The starting design was a 64-residue minibinder that lay across strands and loops of its target, a DUF3237 domain-containing protein from Oscillospiraceae.

Target sequence: MTELIVTINVTTYDAYMFDSENSRVVMIPFSGVAEGNYFAGKTIADGIDTQITAGGSFTLSARYMLEGTDRSGEKCRLFIENNGTSLDNCVPKIYTDSKELAFLESARLTADVECVANGVVVRIYMHS

Starting design: MKTLSEVLSPEEREELAQEYADQFNEQGIEATPEEIEELMKEVKYVPGNESYYLFQFQILLRRR

Backbone model:
Amino acid sequence: MTELIVTINVTTYDAYMFDSENSRVVMIPFSGVAEGNYFAGKTIADGIDTQITAGGSFTLSARYMLEGTDRSGEKCRLFIENNGTSLDNCVPKIYTDSKELAFLESARLTADVECVANGVVVRIYMHS
Amino acid sequence: MKTLSEVLSPEEREELAQEYADQFNEQGIEATPEEIEELMKEVKYVPGNESYYLFQFQILLRRR
């Protein structure tokens, strides 16, 4: 079974990057607005997506914290670390101070990342 | 590291540049095939990773 947990509308800002002899490093600051049945909120500071291309391979790692409300209406925070080797093959990990959402810390999660004009749309799914 | 421009033939560059430009314009991101083909000189080659290229072009287009 696959269930959509949250949709995050991400606005990306200007990327910072450099090339070395064997790699390219890209750092992308972003903000986001999350919506869904389980949680709604927005980033409390810019998140950072770090992308590294080296040796014919690619990785991304995005870290960000959101504040909003859980399904019970209680204020809470999520910290999300999303890692992948492609945009459609990401494995997020979620930490939270919400009792209602605590199950997400041990859940089997995936994410997809869709390019849009001002950034990306991230969809996080739970598998059971 | 090799770029996408270096690994593609002239015909492949032209065809893919048109395909990416069409896709971006459909999503509301302004791009011409000529712009995409020029950016292929900056995009690093990562074999077998199609979703990576779309995002790399998006990043580079926004710097313009």
């Amino acid at each position: 079974m696959t269930e959509l947990i949250v949709t995050i509308n991400v606005t990306t800002y200007d990327a910072y990057m450099f090339d070395s002899e064997n790699s390219r490093v890209v750092m992308i600051p972003f903000s986001g607005v999350a919506e869904g049945n389980y949680f709604a909120g927005k980033t409390i500071a810019d998140g950072i997506d770090t992308q590294i291309t080296a040796g014919g391979s690619f990785t991304l790692s995005a870290r960000y914290m959101l504040e909003g409300t859980d399904r019970s209406g209680e204020k809470c925070r999520l910290f999300i670390e999303n890692n992948g080797t492609s945009l459609d093959n990401c494995v997020p990990k979620i930490y939270t101070d919400s009792k209602e959402l605590a199950f997400l810390e041990s859940a089997r999660l995936t994410a997809d990342v869709e390019c849009v004009a001002n950034g990306v749309v991230v969809r996080i799914y739970m598998h059971s | 590291m090799k770029t996408l421009s270096e690994v593609l033939s002239p015909e492949e560059r032209e065809e893919l540049a048109q395909e990416y430009a069409d896709q971006f314009n459909e999503q509301g991101i302004e791009a011409t095939p000529e712009e995409i083909e020029e950016l292929m000189k900056e995009v690093k080659y990562v074999p077998g990773n199609e979703s990576y290229y779309l995002f790399q072009f998006q990043i580079l287009l926004r710097r313009r």

Much of the interface came from the binder's third helix, where S51 through R63 met a surface that included target M17, I28, Q51, L87 and C115. The preceding binder loop reached target D19, R24, G56 and T85, while binder M1 rested beside target N22 and T53. All structures, and the direction of every change in binding, were computed predictions that no measurement confirmed. Each new design was made from and compared with the template, meaning the best design up to that point.

Q56->V was predicted to be very harmful. In the template, this third-helix glutamine hydrogen-bonded to target Q51. Valine is shorter, has no polar group and fits less well in a helix. Any of these could have mattered, but the design had no reliable binding pose to inspect.

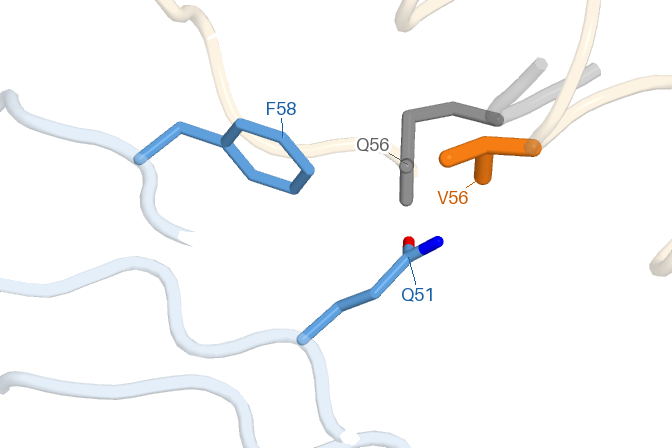
Q56->V near target Q51 and F58, with the old side chain in gray, the new one in orange and target residues in blue. The close-ups each come from a single predicted structure, whose polar contacts are dashed; only those that persist from model to model count as bonds in the text.

With Q56->M, predicted affinity also decreased sharply, and the binder's placement was again uncertain. Methionine is close to glutamine in length and suits a helix, so the shared problem of the two mutations was more likely the loss of the polar amide facing target Q51.

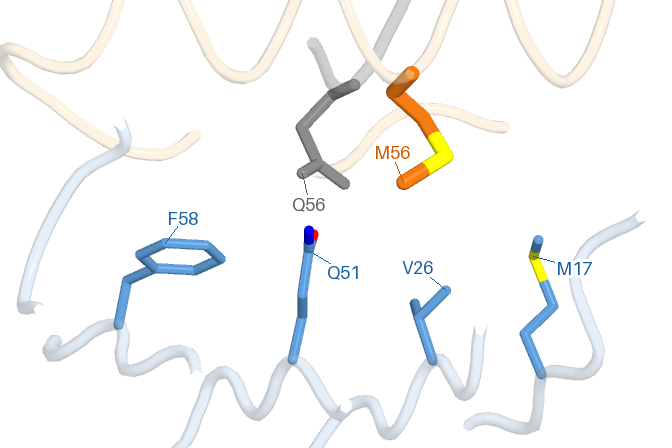
Q56->M among target M17, V26, Q51 and F58.

P47->S decreased predicted affinity. The loop proline had rested against target G56, which serine only grazed. Binder L54 also lost contact with target C115, although binder R62 gained packing against target N118. Proline restricts the backbone, so it may have helped by holding this loop in shape.

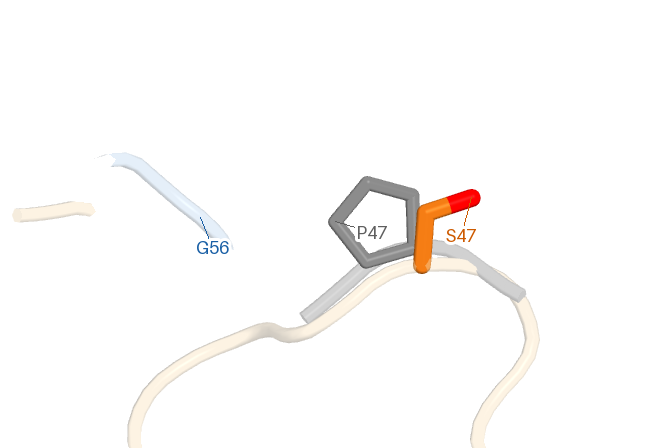
P47->S beside target G56.

The combination I29->F + V46->I + Q56->R + L60->I was predicted to be very harmful. In the template, I29 touched target V116 and A117, V46 lay on target G56, S57 and F58, Q56 bonded to target Q51, and L60 met target M17. No dependable pose emerged. Replacing Q56 was a plausible cause given the earlier designs, but the mutations could not be judged separately.

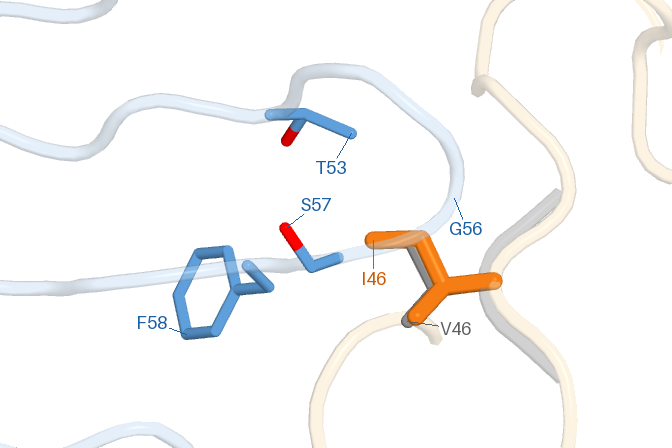
V46->I, with the variant laid onto the template's pose, near target T53, G56, S57 and F58.

S51->G left predicted affinity about the same, and the template was kept. Serine, early in the third helix, had hydrogen-bonded to the backbone of target L87, whereas glycine only brushed target S86 and L87. Other contacts shifted too: binder Y52 gained target T53, and binder F55 traded target I28 and Q51 for target L60. The serine's bond appeared dispensable, or was offset by these shifts.

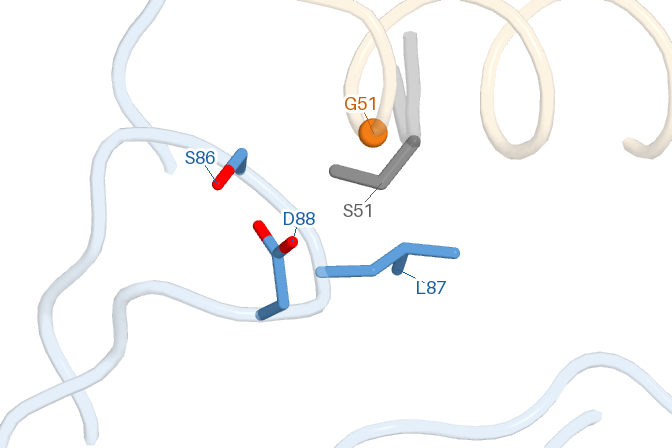
S51->G next to target S86, L87 and D88.

N49->L brought a large decrease in predicted affinity. This loop asparagine had hydrogen-bonded to the backbone of target T85. Leucine is similar in size but cannot make that bond, and the binder could no longer be placed with confidence. The polar contact probably helped anchor the loop.

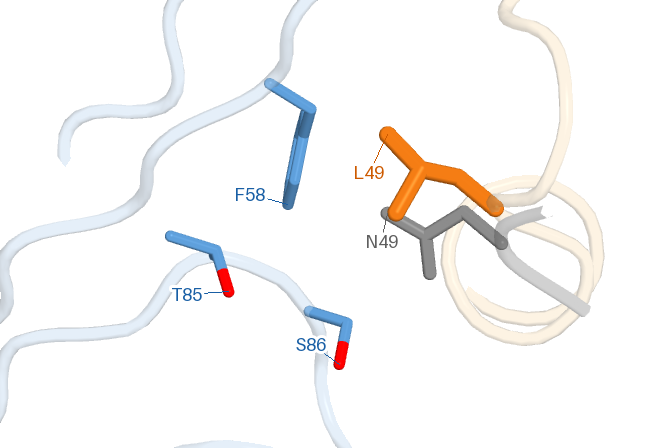
N49->L near target F58, T85 and S86.

L54->I was predicted to be harmless, but offered no gain and was not kept. Leucine and isoleucine both packed against target C115 from the third helix, suggesting that this contact was insensitive to where the side chain branched.

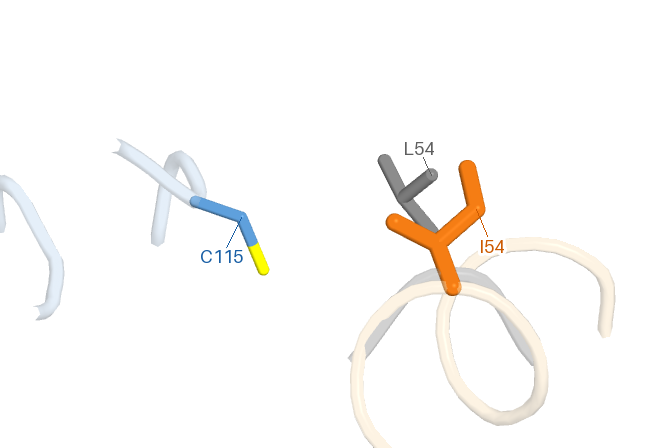
L54->I beside target C115.

Predicted affinity decreased with K44->R. The loop lysine had formed a salt bridge with target D19 and leaned on target T53 and R24, close to the latter's positive charge. Arginine kept the charge in a bulkier group, which may have been harder to fit beside target R24. The resulting pose was too uncertain to check this.

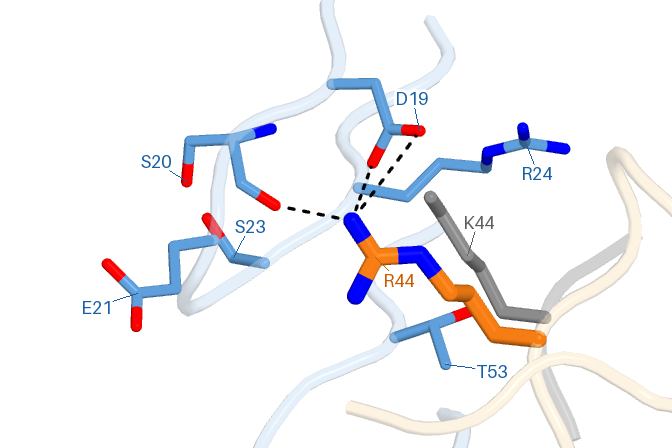
K44->R among target D19, E21, R24 and T53.

K44->Y was predicted to be helpful, and this design became the template. Tyrosine replaced the salt bridge with a hydrogen bond to target D19 and packed against target D19 and R24. Unlike lysine or arginine, it could engage the aspartate without bringing a positive charge near target R24, a likely reason for the gain. Elsewhere, binder Y52 picked up target T53, while binder L54 and L60 lost their contacts with target C115 and M17, respectively.

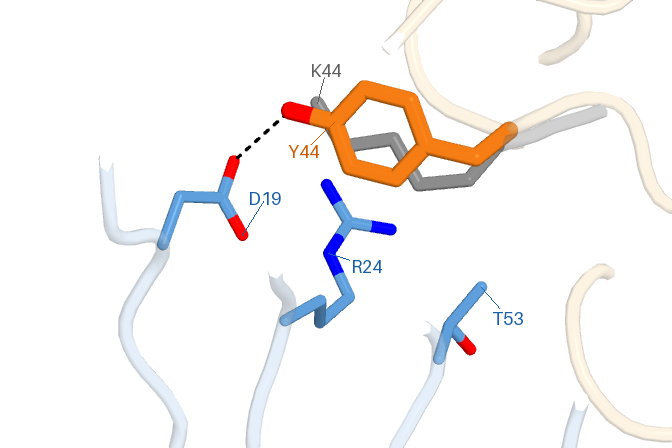
K44->Y with target D19, R24 and T53.

R63->L made little difference to predicted affinity and was not carried forward. Near the end of the third helix, arginine had lain against target M17. Leucine met target A15 instead, and binder R62 gained a hydrogen bond to the backbone of target A117. A positive charge seemed unnecessary at position 63.

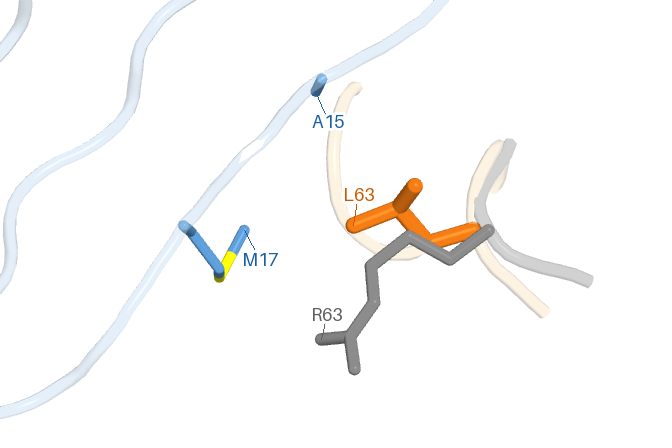
R63->L near target A15 and M17.

S51->E was predicted to be harmful. Serine's packing and backbone hydrogen bond with target L87 gave way to a glutamate pressed against target D88. Since glycine had also lacked the bond without evident cost, repulsion between the two acidic side chains was the likelier explanation.

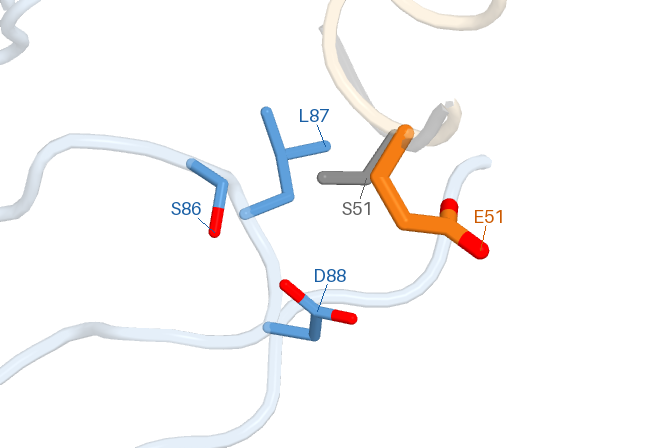
S51->E next to target S86, L87 and D88.

After E42->A, predicted affinity was essentially unchanged, and the template retained glutamate. This second-helix residue hydrogen-bonded to target R24 through its own backbone, and alanine did the same. A bond that needs no particular side chain would explain the tolerance.

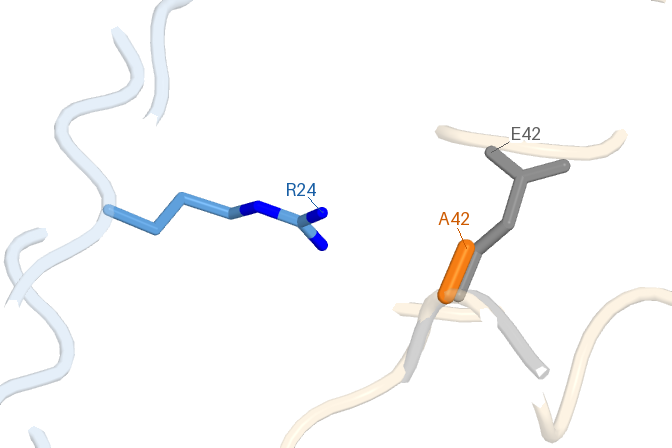
E42->A beside target R24.

R62->Y was predicted to be harmless, though it was not adopted. From the third helix, arginine had hydrogen-bonded to the side chain of target T12 and the backbones of target T12 and N118. Tyrosine made only glancing contact with target T12, and binder P47 lost its contact with target G56. The contacts did not explain why these losses cost so little.

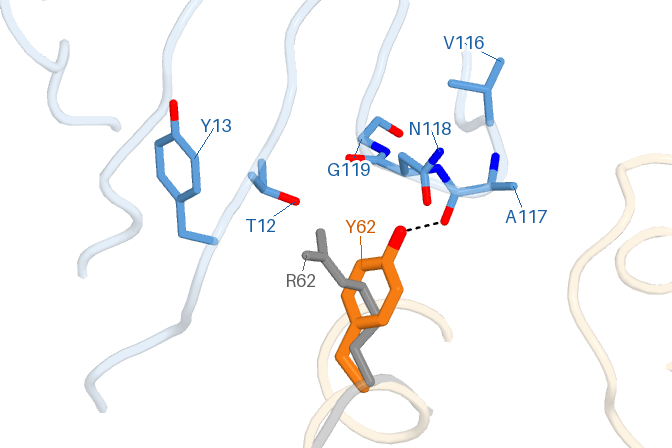
R62->Y near target T12, Y13, A117 and N118.

V46->M lowered predicted affinity. Like the loop valine, methionine lay on target G56 and S57, but it missed target F58. Binder M1 and P47 also lost target A54 and G56, respectively, while binder Q56 gained a hydrogen bond to target R24. Compact valine probably matched this surface better than a long, flexible side chain.

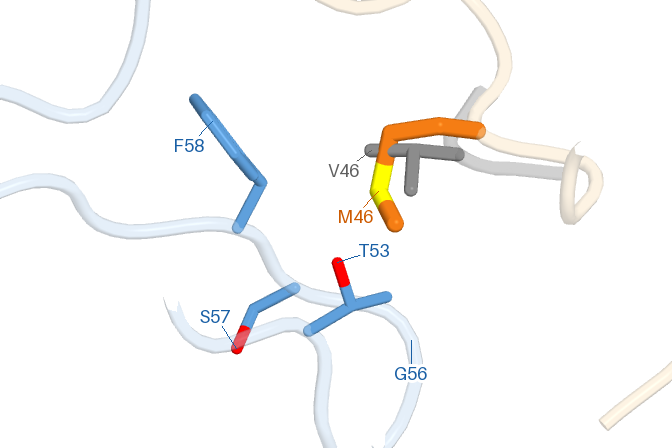
V46->M with target T53, G56, S57 and F58.

The mutation M1->H was predicted to be harmful. The binder's N-terminal methionine had stretched across target N22, S23, T53 and A54, of which histidine retained only N22. A rigid, polar ring seemed less able to follow this surface, and new packing by binder Y44 and N49 apparently did not compensate.

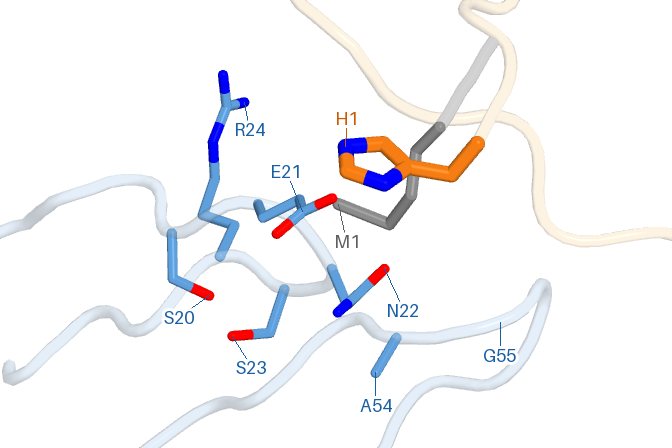
M1->H near target N22, S23, R24 and A54.

Predicted affinity decreased steeply with M1->R + Y44->K + Q58->F + R63->N. The design gave no trustworthy pose. It replaced the terminal methionine, restored a positive charge beside target R24, removed the glutamine that bonded to the backbones of target V116 and G119, and shortened the residue touching target M17. Earlier designs made positions 1 and 44 reasonable suspects, but no single mutation could be blamed.

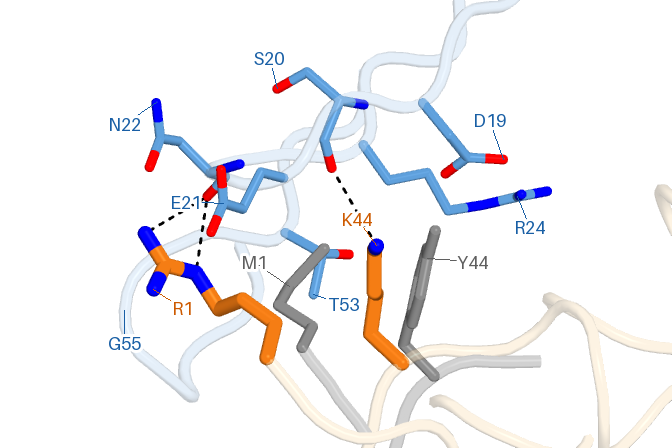
M1->R + Y44->K among target D19, E21, N22, R24 and T53.

Q58->Y increased predicted affinity and joined Y44 in the template. Glutamine had touched target C115 and hydrogen-bonded to the backbones of target V116 and G119. Tyrosine preserved all of this and added packing against both of those loop residues, while binder I29 gained contact with target C115. The broader fit presumably outweighed the loss of binder M1's contact with target A54 and of binder Q56's hydrogen bond to target Q51. That bond alone therefore might not explain the earlier sensitivity of Q56.

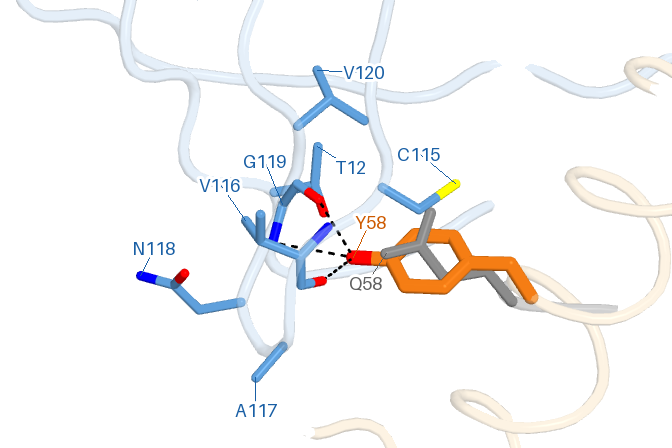
Q58->Y with target T12, C115, V116, G119 and V120.

L54->E + F55->M + L60->Y + R63->K was predicted to be very helpful, and all four third-helix mutations were kept. E54 packed against target C115, where the template's leucine had made no consistent contact. M55 retained phenylalanine's contacts with target Q51 and L87 but gave up target I28 and C115. Y60 stayed on target M17 and added a hydrogen bond to target R24, which leucine could not offer. K63 left target M17 to pack against target A15 and bond to its backbone. Binder Q27 also gained a hydrogen bond to the backbone of target C115. The added polar contacts may have driven the gain, but no mutation was tested alone.

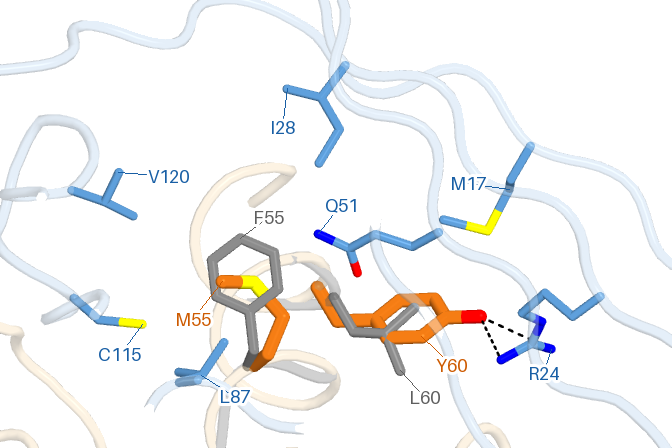
F55->M + L60->Y among target M17, R24, I28, Q51, L87 and C115.

That design was the best overall, with a confidently modelled interface and far higher predicted affinity than the start. It carried K44->Y + L54->E + F55->M + Q58->Y + L60->Y + R63->K.

Final design: MKTLSEVLSPEEREELAQEYADQFNEQGIEATPEEIEELMKEVYYVPGNESYYEMQFYIYLRKR

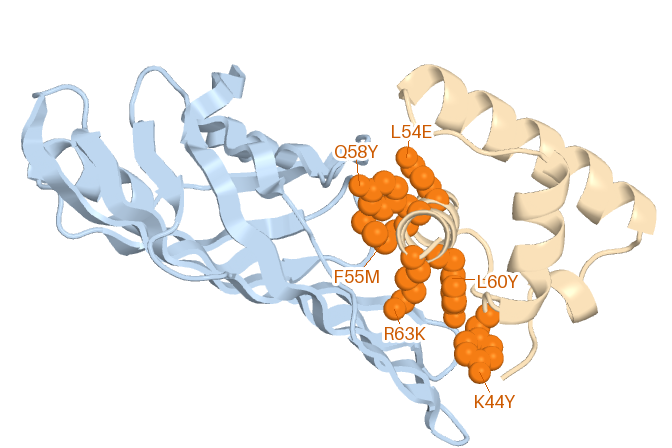
The whole final complex, with the target in pale blue, the binder in pale orange and side chains that differ from the start as orange spheres.

Against this target, the predictions favored side chains that combined packing with hydrogen bonding. The clearest cases were tyrosine at binder position 44, facing target D19 and R24, and tyrosine at 58, lying along target C115, V116 and G119. Binder E54, M55, Y60 and K63 were favored as a set, with Y60 linking target M17 and R24. The predictions also favored keeping the polar amides of binder N49 and Q56, a flexible methionine at 1, a compact valine at 46 and proline at 47. Binder positions 42, 54, 62 and 63 tolerated the single replacements tried, and 51 accepted glycine as well as serine.

The choices to avoid, as predicted, were a positive charge at binder position 44 beside target R24, a negative charge at 51 beside target D88, nonpolar replacements at 49 or 56, and mutations that thinned the packing at 1, 46 or 47.